# Reading a nanobody's interface with a DUF3427 protein

The starting design is a 119-residue nanobody (VHH) that rests against a DUF3427 domain-containing protein from Bacillota, using its framework as well as its CDR2 and CDR3 loops.

Target sequence: MPFQRLSKQCCKTQISIIILEELVDFGISRYHANYCNRYQNTDLVLYQKYTYEDVCRLLNWERNEVPLNIGGYKFDKKTKTFPIFINYDKQNDISDTTKYEDHFVGDNHLIAISKSGRTIASEDVQNFLHAKERGIDVQLFVRKNKDDKISKEFYYLGRVNATGQVKEFVMPNTDKTAVEIEWVLDTPVREDIYEYIVNG

Starting nanobody: QVQLVESGGGLVQAGGSLRLSCTASGRTSGINAMAWFRQAPGKEREFLATVIWSNGKTYYMDSVKGRFTISRDKGKNTVYLQMDSLKPEDTAVYYCTASEDTDDGKDYWGQGTQVTVSS

Predicted starting complex, target first:
Amino acid sequence: MPFQRLSKQCCKTQISIIILEELVDFGISRYHANYCNRYQNTDLVLYQKYTYEDVCRLLNWERNEVPLNIGGYKFDKKTKTFPIFINYDKQNDISDTTKYEDHFVGDNHLIAISKSGRTIASEDVQNFLHAKERGIDVQLFVRKNKDDKISKEFYYLGRVNATGQVKEFVMPNTDKTAVEIEWVLDTPVREDIYEYIVNG
Amino acid sequence: QVQLVESGGGLVQAGGSLRLSCTASGRTSGINAMAWFRQAPGKEREFLATVIWSNGKTYYMDSVKGRFTISRDKGKNTVYLQMDSLKPEDTAVYYCTASEDTDDGKDYWGQGTQVTVSS
């Protein structure tokens, strides 16, 4: 009868070990799901919405910048991060308005306009054009203008790379220039988000 | 204050060549780039090419790449536009521009020089 008693003790230990292993596997699976959603070595998640303040914090900027100090984009020299914030307008009807506005030409292809008074030689434009070789991380955030009244948040659309196609143009009613920059997104915009931004 | 003076414009037959020059004078030490634009009658000013003053790197509109060449001579404070294989569509007033090394860079504009390409 001693073997039967030892057998029951081993079964009890075996059941406890199985339950523990299942709890560990559940914890590991939940951990992987949470961390697998982060975009490519960032604390950001594709198609999640972020405020300016969220972006500064998640990019580990030394100080939070107010929206007016960022404008459409701002380079942080310490982190080498360069977020772009676009307020997107509807493109349905007019080629002439798109020549002076940010616009998608496909789900992975964006034409974006610099701040006013810039040339190709401007420091911000040169950092955009040479971001890869300078180790600068350029990240795209987009919202619709109508959502500006409802929410201060932008969709995160991932990283972008300048193609090298660039031109200056004269801003209307001025002698000041701005720069048109052609961008390719590392990840094409998910169809529902793209349709909402471009057509909705 | 920077002054820009263009020269080298004129009449040329299609297929011909012209070389434009633009000399900067005044407080030129802040110039970080010089560029060429053109304006045909009834059209907006069109960017053609720029050269970065410090390193000589150049950028071109696709429509003129291979036909036009921008270059600079730092010693003379002069930018050039060599225009080859000219077409009647290149007929325009050609403007030199210069920008300064600031975030809100200043653009200076020359008076322009007429280029007319006849068929």
């Amino acid at each position: 009868m001693p073997f039967q008693r030892l057998s029951k003790q081993c079964c009890k230990t075996q059941i406890s070990i199985i339950i523990l292993e299942e709890l560990v596997d559940f914890g590991i699976s939940r951990y992987h799901a949470n961390y697998c959603n982060r975009y490519q070595n960032t604390d950001l998640v594709l198609y999640q919405k972020y405020t300016y303040e969220d972006v500064c914090r998640l990019l580990n900027w030394e100080r939070n910048e107010v929206p007016l100090n960022i404008g459409g984009y701002k380079f942080d020299k310490k982190t080498k991060t360069f977020p772009i914030f676009i307020n997107y307008d509807k493109q349905n009807d007019i080629s002439d308005t798109t020549k002076y506005e940010d616009h998608f030409v496909g789900d992975n292809h964006l034409i974006a306009i610099s701040k006013s008074g810039r040339t190709i030689a401007s420091e911000d434009v040169q950092n955009f054009l040479h971001a890869k070789e300078r180790g600068i991380d350029v990240q795209l955030f987009v919202r619709k203008n109508k959502d500006d009244k409802i929410s201060k948040e932008f969709y995160y659309l991932g990283r972008v790379n300048a193609t090298g196609q660039v031109k200056e143009f004269v801003m209307p009613n001025t002698d000041k220039t701005a720069v048109e920059i052609e961008w390719v997104l590392d990840t094409p915009v998910r169809e529902d988000i793209y349709e909402y931004i471009v057509n909705g | 204050q920077v002054q820009l003076v263009e020269s080298g414009g004129g009449l040329v037959q299609a297929g011909g060549s012209l070389r434009l020059s633009c000399t900067a004078s005044g407080r030129t030490s802040g110039i970080n780039a010089m560029a060429w634009f053109r304006q045909a009658p009834g059209k907006e000013r069109e960017f053609l090419a720029t050269v970065i003053w410090s390193n000589g790197k150049t950028y071109y509109m696709d429509s003129v790449k291979g036909r036009f060449t921008i270059s600079r001579d730092k010693g003379k404070n002069t930018v050039y536009l060599q225009m080859d294989s000219l077409k009647p569509e290149d007929t325009a007033v050609y403007y030199c521009t210069a920008s300064e090394d600031t975030d809100d860079g200043k653009d200076y504009w020359g008076q322009g020089t007429q280029v007319t390409v006849s068929s």

Numbering runs sequentially along each chain and follows no antibody scheme. All structures here are computed, and every verdict on binding is a prediction from those models, with nothing measured.

In CDR2, the binder's Thr50 lies against target Ile120, and its Ile52 against target Ala121. Binder Tyr59 covers the target's Ile120 and Leu129 and hydrogen-bonds to its Gln126 and His130. From the framework, Phe47 meets target Ile120, Lys167 and Glu168, Arg45 and Trp109 meet target Val170, and Glu44 forms a salt bridge with target Lys99. CDR3 reaches the target's Arg118, Thr119 and Thr177.

Each trial alters the reference, meaning the best design so far.

## CDR2 and its neighbouring loops

What happens with T50A/Y59E, which shortens one CDR2 side chain and puts a charge on another?

Prediction: binding is greatly reduced. Both original residues touch target Ile120, and without them the model cannot place the nanobody reliably. Lost nonpolar cover is a plausible cause, but the trial does not separate the two changes.

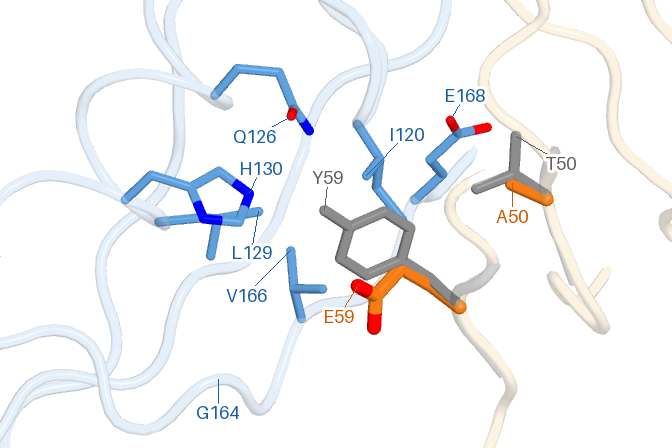
T50A/Y59E overlaid on the earlier pose near target Ile120, Gln126, Leu129 and His130, with old side chains gray, new ones orange and target residues blue. Here and below, any dashes link polar atoms that lie close in one sampled model; the description keeps to bonds found in a majority of the models.

What if the aromatic bulk moves within CDR2, through I52W/Y59T?

Prediction: binding is sharply reduced, and no dependable pose emerges. Tryptophan may crowd target Ala121, while threonine probably cannot span the surface that binder Tyr59 covers. Either change could be responsible.

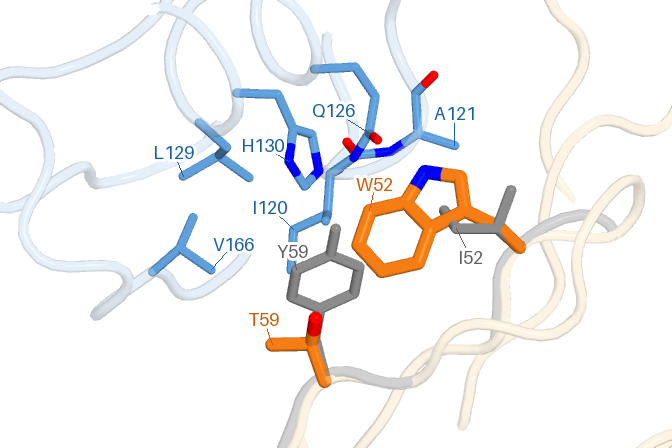
I52W/Y59T overlaid on the earlier pose beside target Ile120, Ala121, Gln126 and Leu129.

How does the design respond to A33I/D104S, enlarging a CDR1 residue and removing a CDR3 charge?

Prediction: a large reduction in binding. In the reference, binder Ala33 only grazes target Ala121, and binder Asp104 only grazes target Gly117. The variant's placement is uncertain, so the contacts offer no explanation, though isoleucine may need more room than there is.

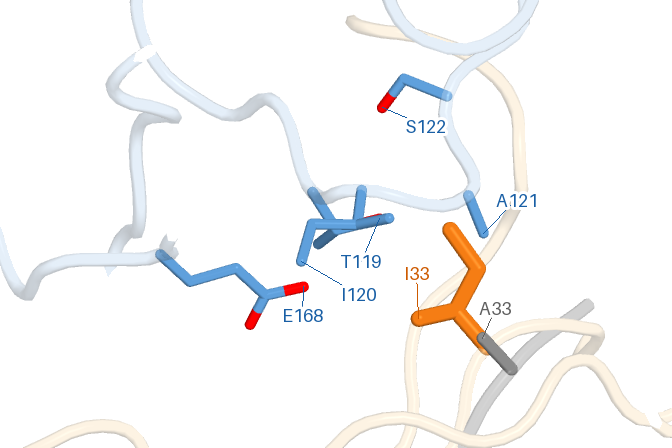
A33I overlaid on the earlier pose near target Thr119, Ala121 and Ser122.

What follows from W53P, which exchanges a CDR2 tryptophan for proline?

Prediction: binding is improved. The tryptophan has no consistent target partner, and proline merely brushes target Ala121. The gains lie elsewhere: binder Phe37, Ile52 and Tyr59 pick up packing against target Phe169, Ile120 and Val166, respectively, although Tyr59 loses its hydrogen bond to target His130. Proline restricts the backbone and may hold the loop in a shape that seats its neighbours better. W53P is carried forward.

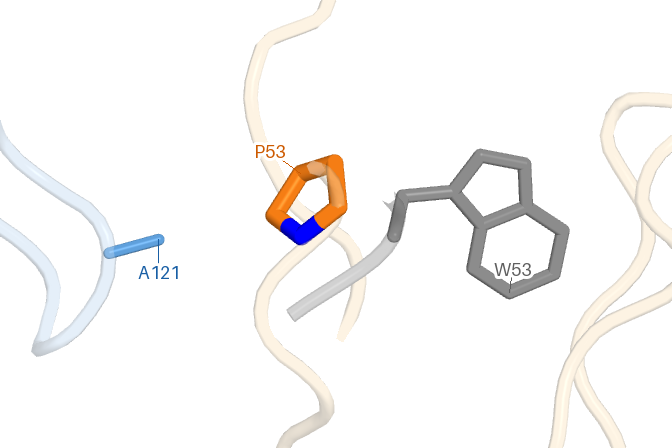
W53P beside target Ala121.

With proline in place, what does N32D/A33L do in CDR1?

Prediction: binding is strongly reduced. Binder Asn32 lightly touches target Ala121 and Ser122, and binder Ala33 skims target Thr119 and Ala121. With a new charge and a larger side chain there, the model finds no convincing arrangement. This echoes the trial containing A33I, but neither isolates position 33.

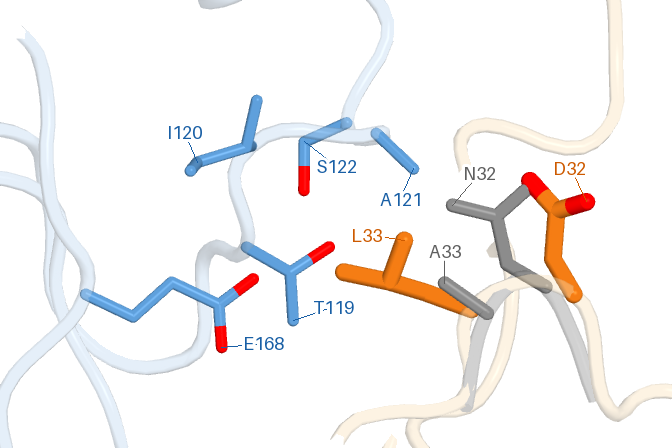
N32D/A33L overlaid on the earlier pose near target Thr119, Ala121 and Ser122.

Does I52L matter, given that it keeps the side chain's size and moves its branch point?

Prediction: binding is reduced. Leucine lies against target Ile120 and Ala121 just as isoleucine does, so the contacts alone do not explain the result. Branching close to the backbone may suit this spot better.

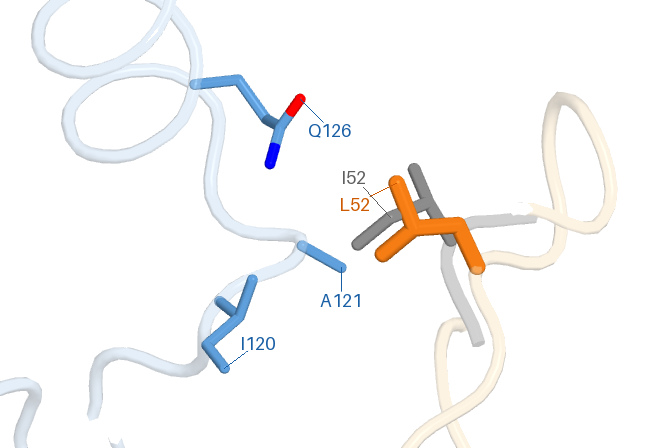
I52L against target Ile120, Ala121 and Gln126.

## Around target Glu168 and His130

What comes of reversing a CDR3 charge with D107R?

Prediction: improved binding. Binder Asp107 hydrogen-bonds to target Thr177, including its backbone. Arginine instead rests against that threonine and forms a salt bridge with target Glu168, while binder Phe37 loses its packing with target Phe169. Replacing a negative charge near an acidic target residue probably helps. The reference now carries W53P/D107R.

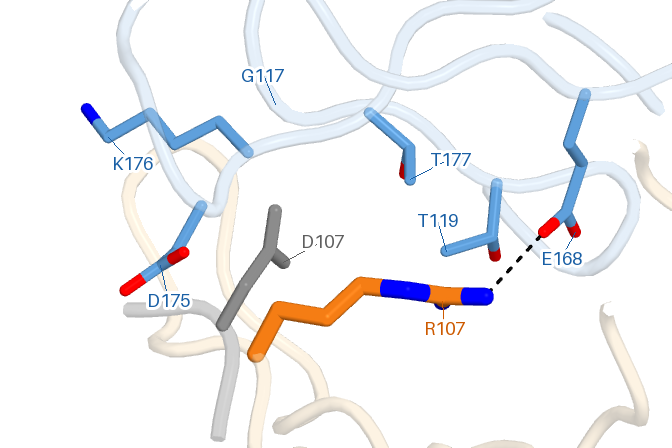
D107R among target Thr119, Glu168, Asp175 and Thr177.

And if K57Q removes a positive charge from CDR2?

Prediction: binding is essentially unchanged. Binder Lys57 leans on target His130, whereas glutamine hydrogen-bonds to it. The two interactions appear to be worth about the same, and the reference keeps lysine.

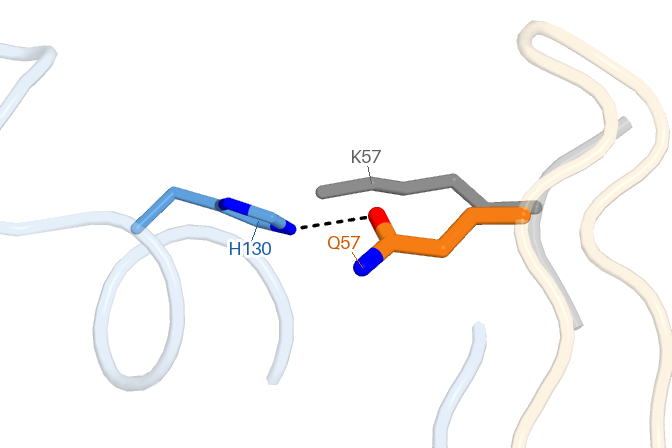
K57Q next to target His130.

What does A35L do by lengthening a nonpolar side chain in CDR1?

Prediction: binding is greatly reduced. Binder Ala35 only just reaches target Glu168, and the leucine variant has no trustworthy pose. A greasy side chain may crowd the carboxylate while offering it no polar partner. A light contact need not mean there is room to spare.

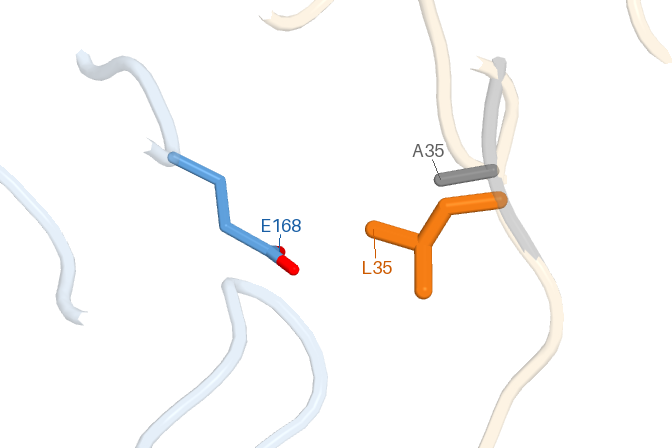
A35L next to target Glu168.

## The surfaces at target Ile120 and Thr177

What is the effect of T50S, which keeps a hydroxyl and drops a methyl group?

Prediction: binding is reduced. Threonine sits firmly against target Ile120, while serine hardly reaches it, and binder Ile52 loses its hold on that residue too. The methyl seems to complete a small hydrophobic cluster.

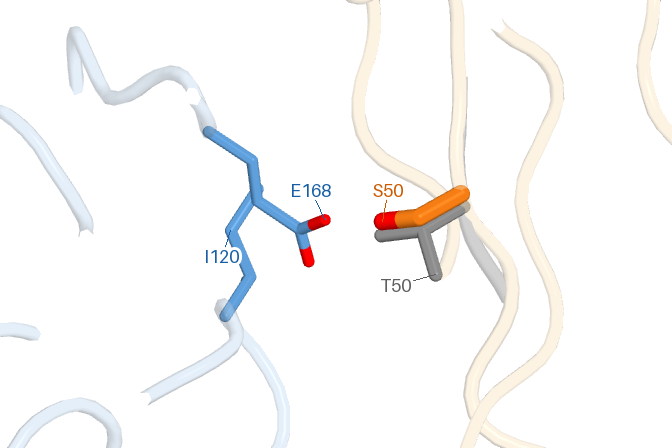
T50S near target Ile120 and Glu168.

What about a larger residue at the same position, T50F?

Prediction: a steep reduction in binding. Phenylalanine keeps the contact with target Ile120 and extends to target Ala121 and Gln126. However, binder Phe47 comes away from target Lys167, and binder Ile52 from target Ile120. The ring apparently gains its contacts by displacing its neighbours.

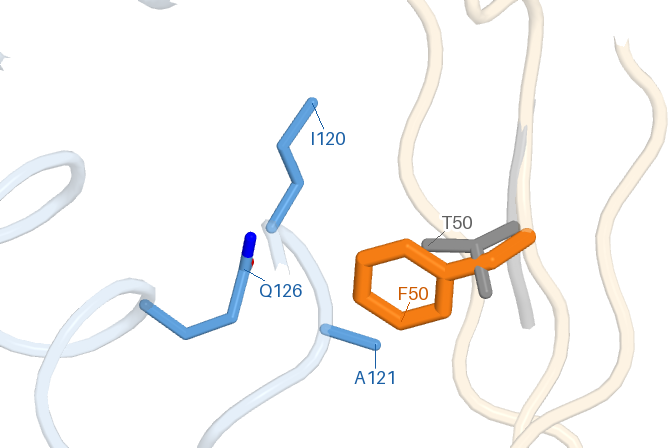
T50F near target Ile120, Ala121 and Gln126, with the old binder overlaid on the new pose.

Back in CDR3, how does R107Y compare with the reference?

Prediction: binding is much reduced. Tyrosine still lies against target Thr177, but the salt bridge to target Glu168 is gone. The lost charge pair may contribute, as may the fit of a large, rigid ring, and this trial cannot tell them apart.

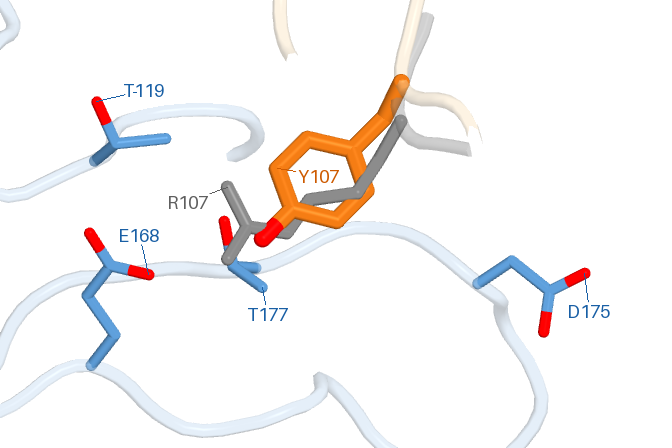
R107Y among target Thr119, Glu168, Asp175 and Thr177.

What happens when Y59R replaces a CDR2 ring with a long, charged chain?

Prediction: binding is severely reduced. In this reference, binder Tyr59 covers target Ile120, Leu129 and Val166 and hydrogen-bonds to target Gln126 and, once again, His130. With arginine, the model settles on no reliable complex. Because this change stands alone, it suggests that the nonpolar patch favors the ring, consistent with the paired trials containing Y59E and Y59T.

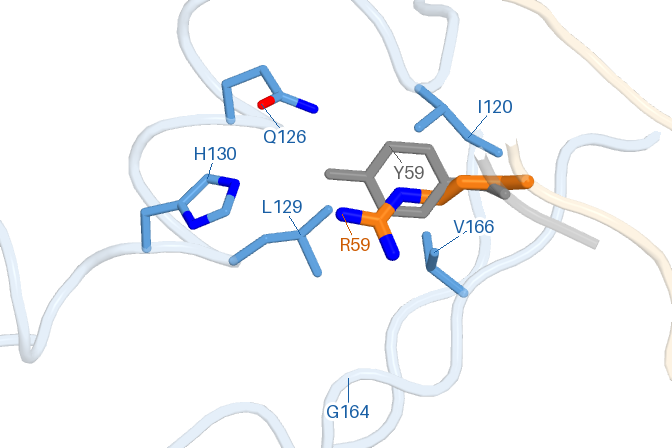
Y59R near target Ile120, Gln126, Leu129, His130 and Val166.

What does I52Y do by adding a ring nearby?

Prediction: greatly reduced binding. Isoleucine fits against target Ile120 and Ala121, whereas the tyrosine variant cannot be placed with confidence. The space is probably too tight for an aromatic side chain, which would also fit the trial containing I52W.

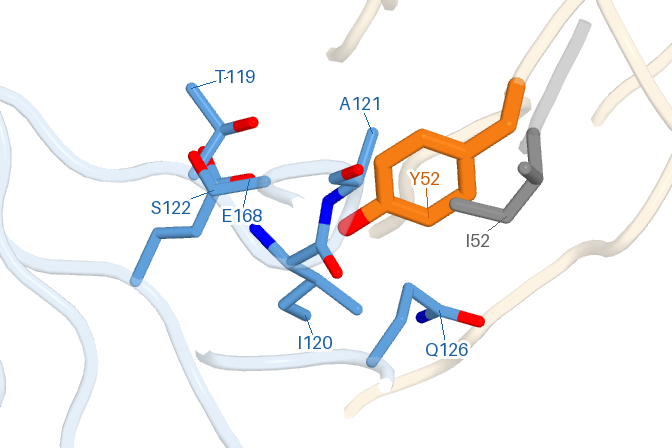
I52Y overlaid on the earlier pose near target Ile120, Ala121 and Gln126.

How does I52V/R107H fare, with shorter side chains in both CDR2 and CDR3?

Prediction: binding is improved. Valine keeps the contact with target Ala121 and exchanges target Ile120 for Gln126. Histidine stays against target Thr177 without the salt bridge to target Glu168, so that bridge is dispensable in this combination. The contacts do not clearly explain the gain, and neither change can be credited alone. The reference becomes I52V/W53P/D107H relative to the start.

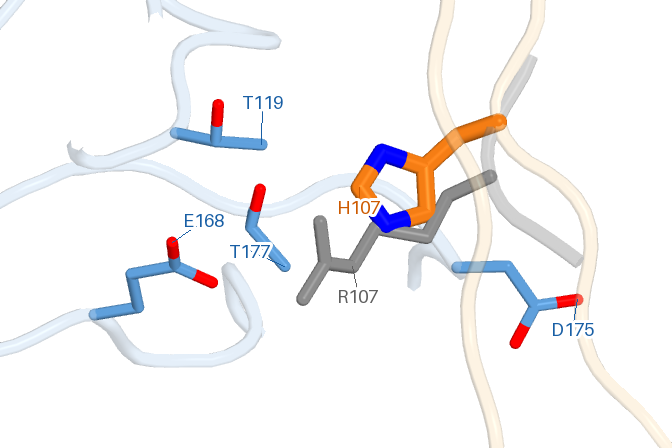
R107H among target Thr119, Glu168, Asp175 and Thr177.

What about V52T, which keeps nearly the same shape but swaps a methyl for a hydroxyl?

Prediction: binding is sharply reduced. Threonine retains the contact with target Ala121 but loses the one with target Gln126. Burying a hydroxyl without a partner may be costly. Together, the variants suggest that binder position 52 prefers a compact, nonpolar side chain branched near the backbone.

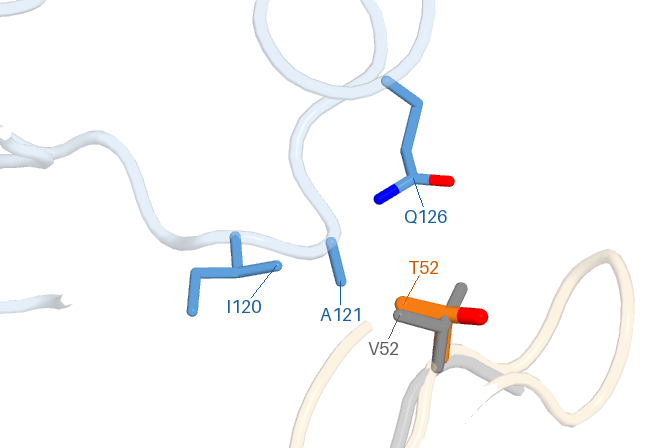
V52T beside target Ile120, Ala121 and Gln126.

## The flanking residues of CDR1 and CDR2

What happens when A33N/A35S makes two CDR1 alanines polar?

Prediction: binding stays about the same. Binder Asn33 turns glancing contacts with target Thr119 and Ala121 into closer packing. Binder Ser35 hydrogen-bonds to target Glu168, which also gains a contact from binder Phe37. The cost of stripping water from polar groups may cancel these additions. The reference retains both alanines.

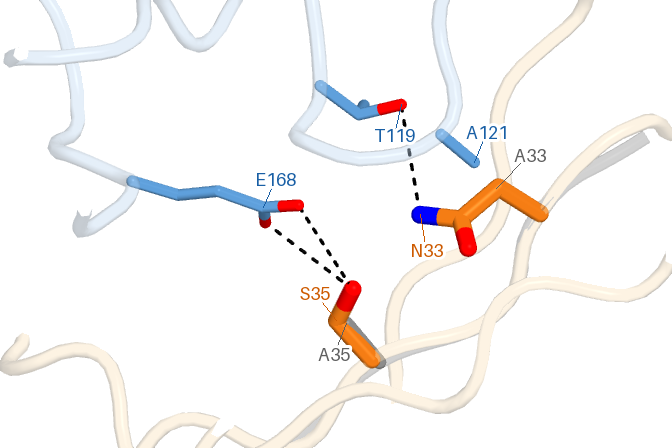
A33N/A35S near target Thr119, Ala121 and Glu168.

What does K57R do, carrying the same charge on a broader group?

Prediction: binding is effectively unchanged. Lysine scarcely meets target His130 in this reference. Arginine lies against it, hydrogen-bonds to it and adds a salt bridge to target Glu133. As with K57Q, new polar contacts bring no clear benefit, perhaps because water competes for them. Lysine stays.

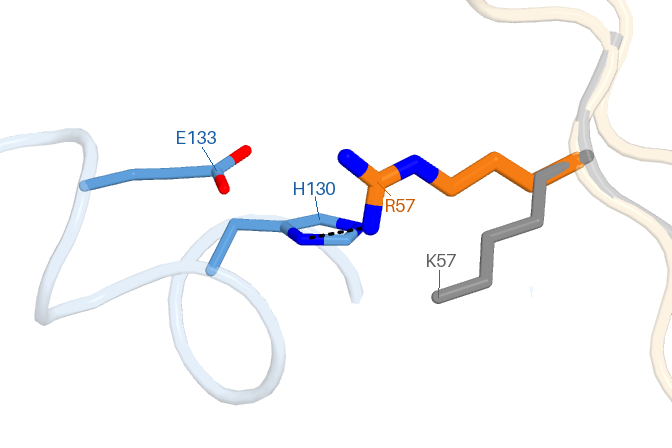
K57R beside target His130 and Glu133.

## The whole interface

The best design overall carries I52V/W53P/D107H. Its predicted binding is greatly improved over the start, and its interface is modelled with confidence.

Final nanobody: QVQLVESGGGLVQAGGSLRLSCTASGRTSGINAMAWFRQAPGKEREFLATVVPSNGKTYYMDSVKGRFTISRDKGKNTVYLQMDSLKPEDTAVYYCTASEDTDDGKHYWGQGTQVTVSS

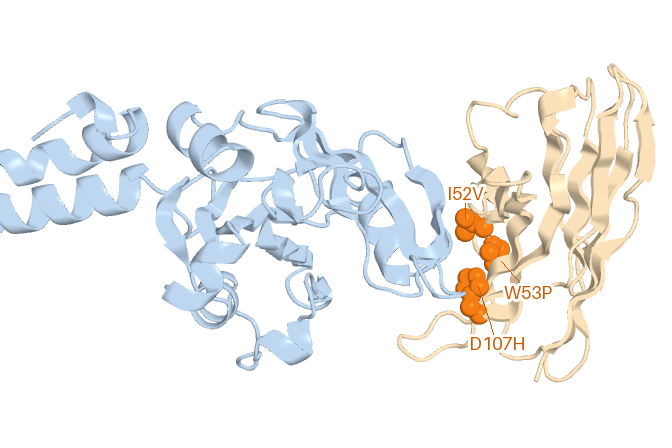
The final complex, with the target pale blue, the binder pale orange and the side chains of I52V/W53P/D107H as orange spheres.

What, then, does this target want from a binder? The predictions favor closely fitted, mostly nonpolar cover around its Ile120 and Ala121. That means threonine at binder position 50, valine or isoleucine at 52, and tyrosine at 59, spread across target Ile120, Leu129 and Val166. Proline is favored at binder position 53, probably for its effect on loop shape.

The framework supplies much of the remaining interface, although no trial tests it. Binder Phe47 joins the cover over target Ile120, and binder Phe37, Arg45 and Trp109 gather around target Val170. Binder Glu44 and Arg45 form salt bridges with target Lys99 and Asp175, respectively. In CDR3, binder Asp103 pairs with target Arg118. At binder position 107, beside target Thr177, the predictions favor arginine over aspartate or tyrosine, and favor histidine further when it comes with Val52.

The models argue against aromatic bulk at binder positions 50 and 52, serine at 50, leucine or threonine at 52, leucine at 35, and replacing Tyr59 with a charged or small residue. Large nonpolar residues at 33 are suspect too, though they appear only in paired changes. Extra polar contacts from 35 and 57 are tolerated without clear gain, so the predictions favor a snug fit at the hydrophobic patch over simply adding contacts around it.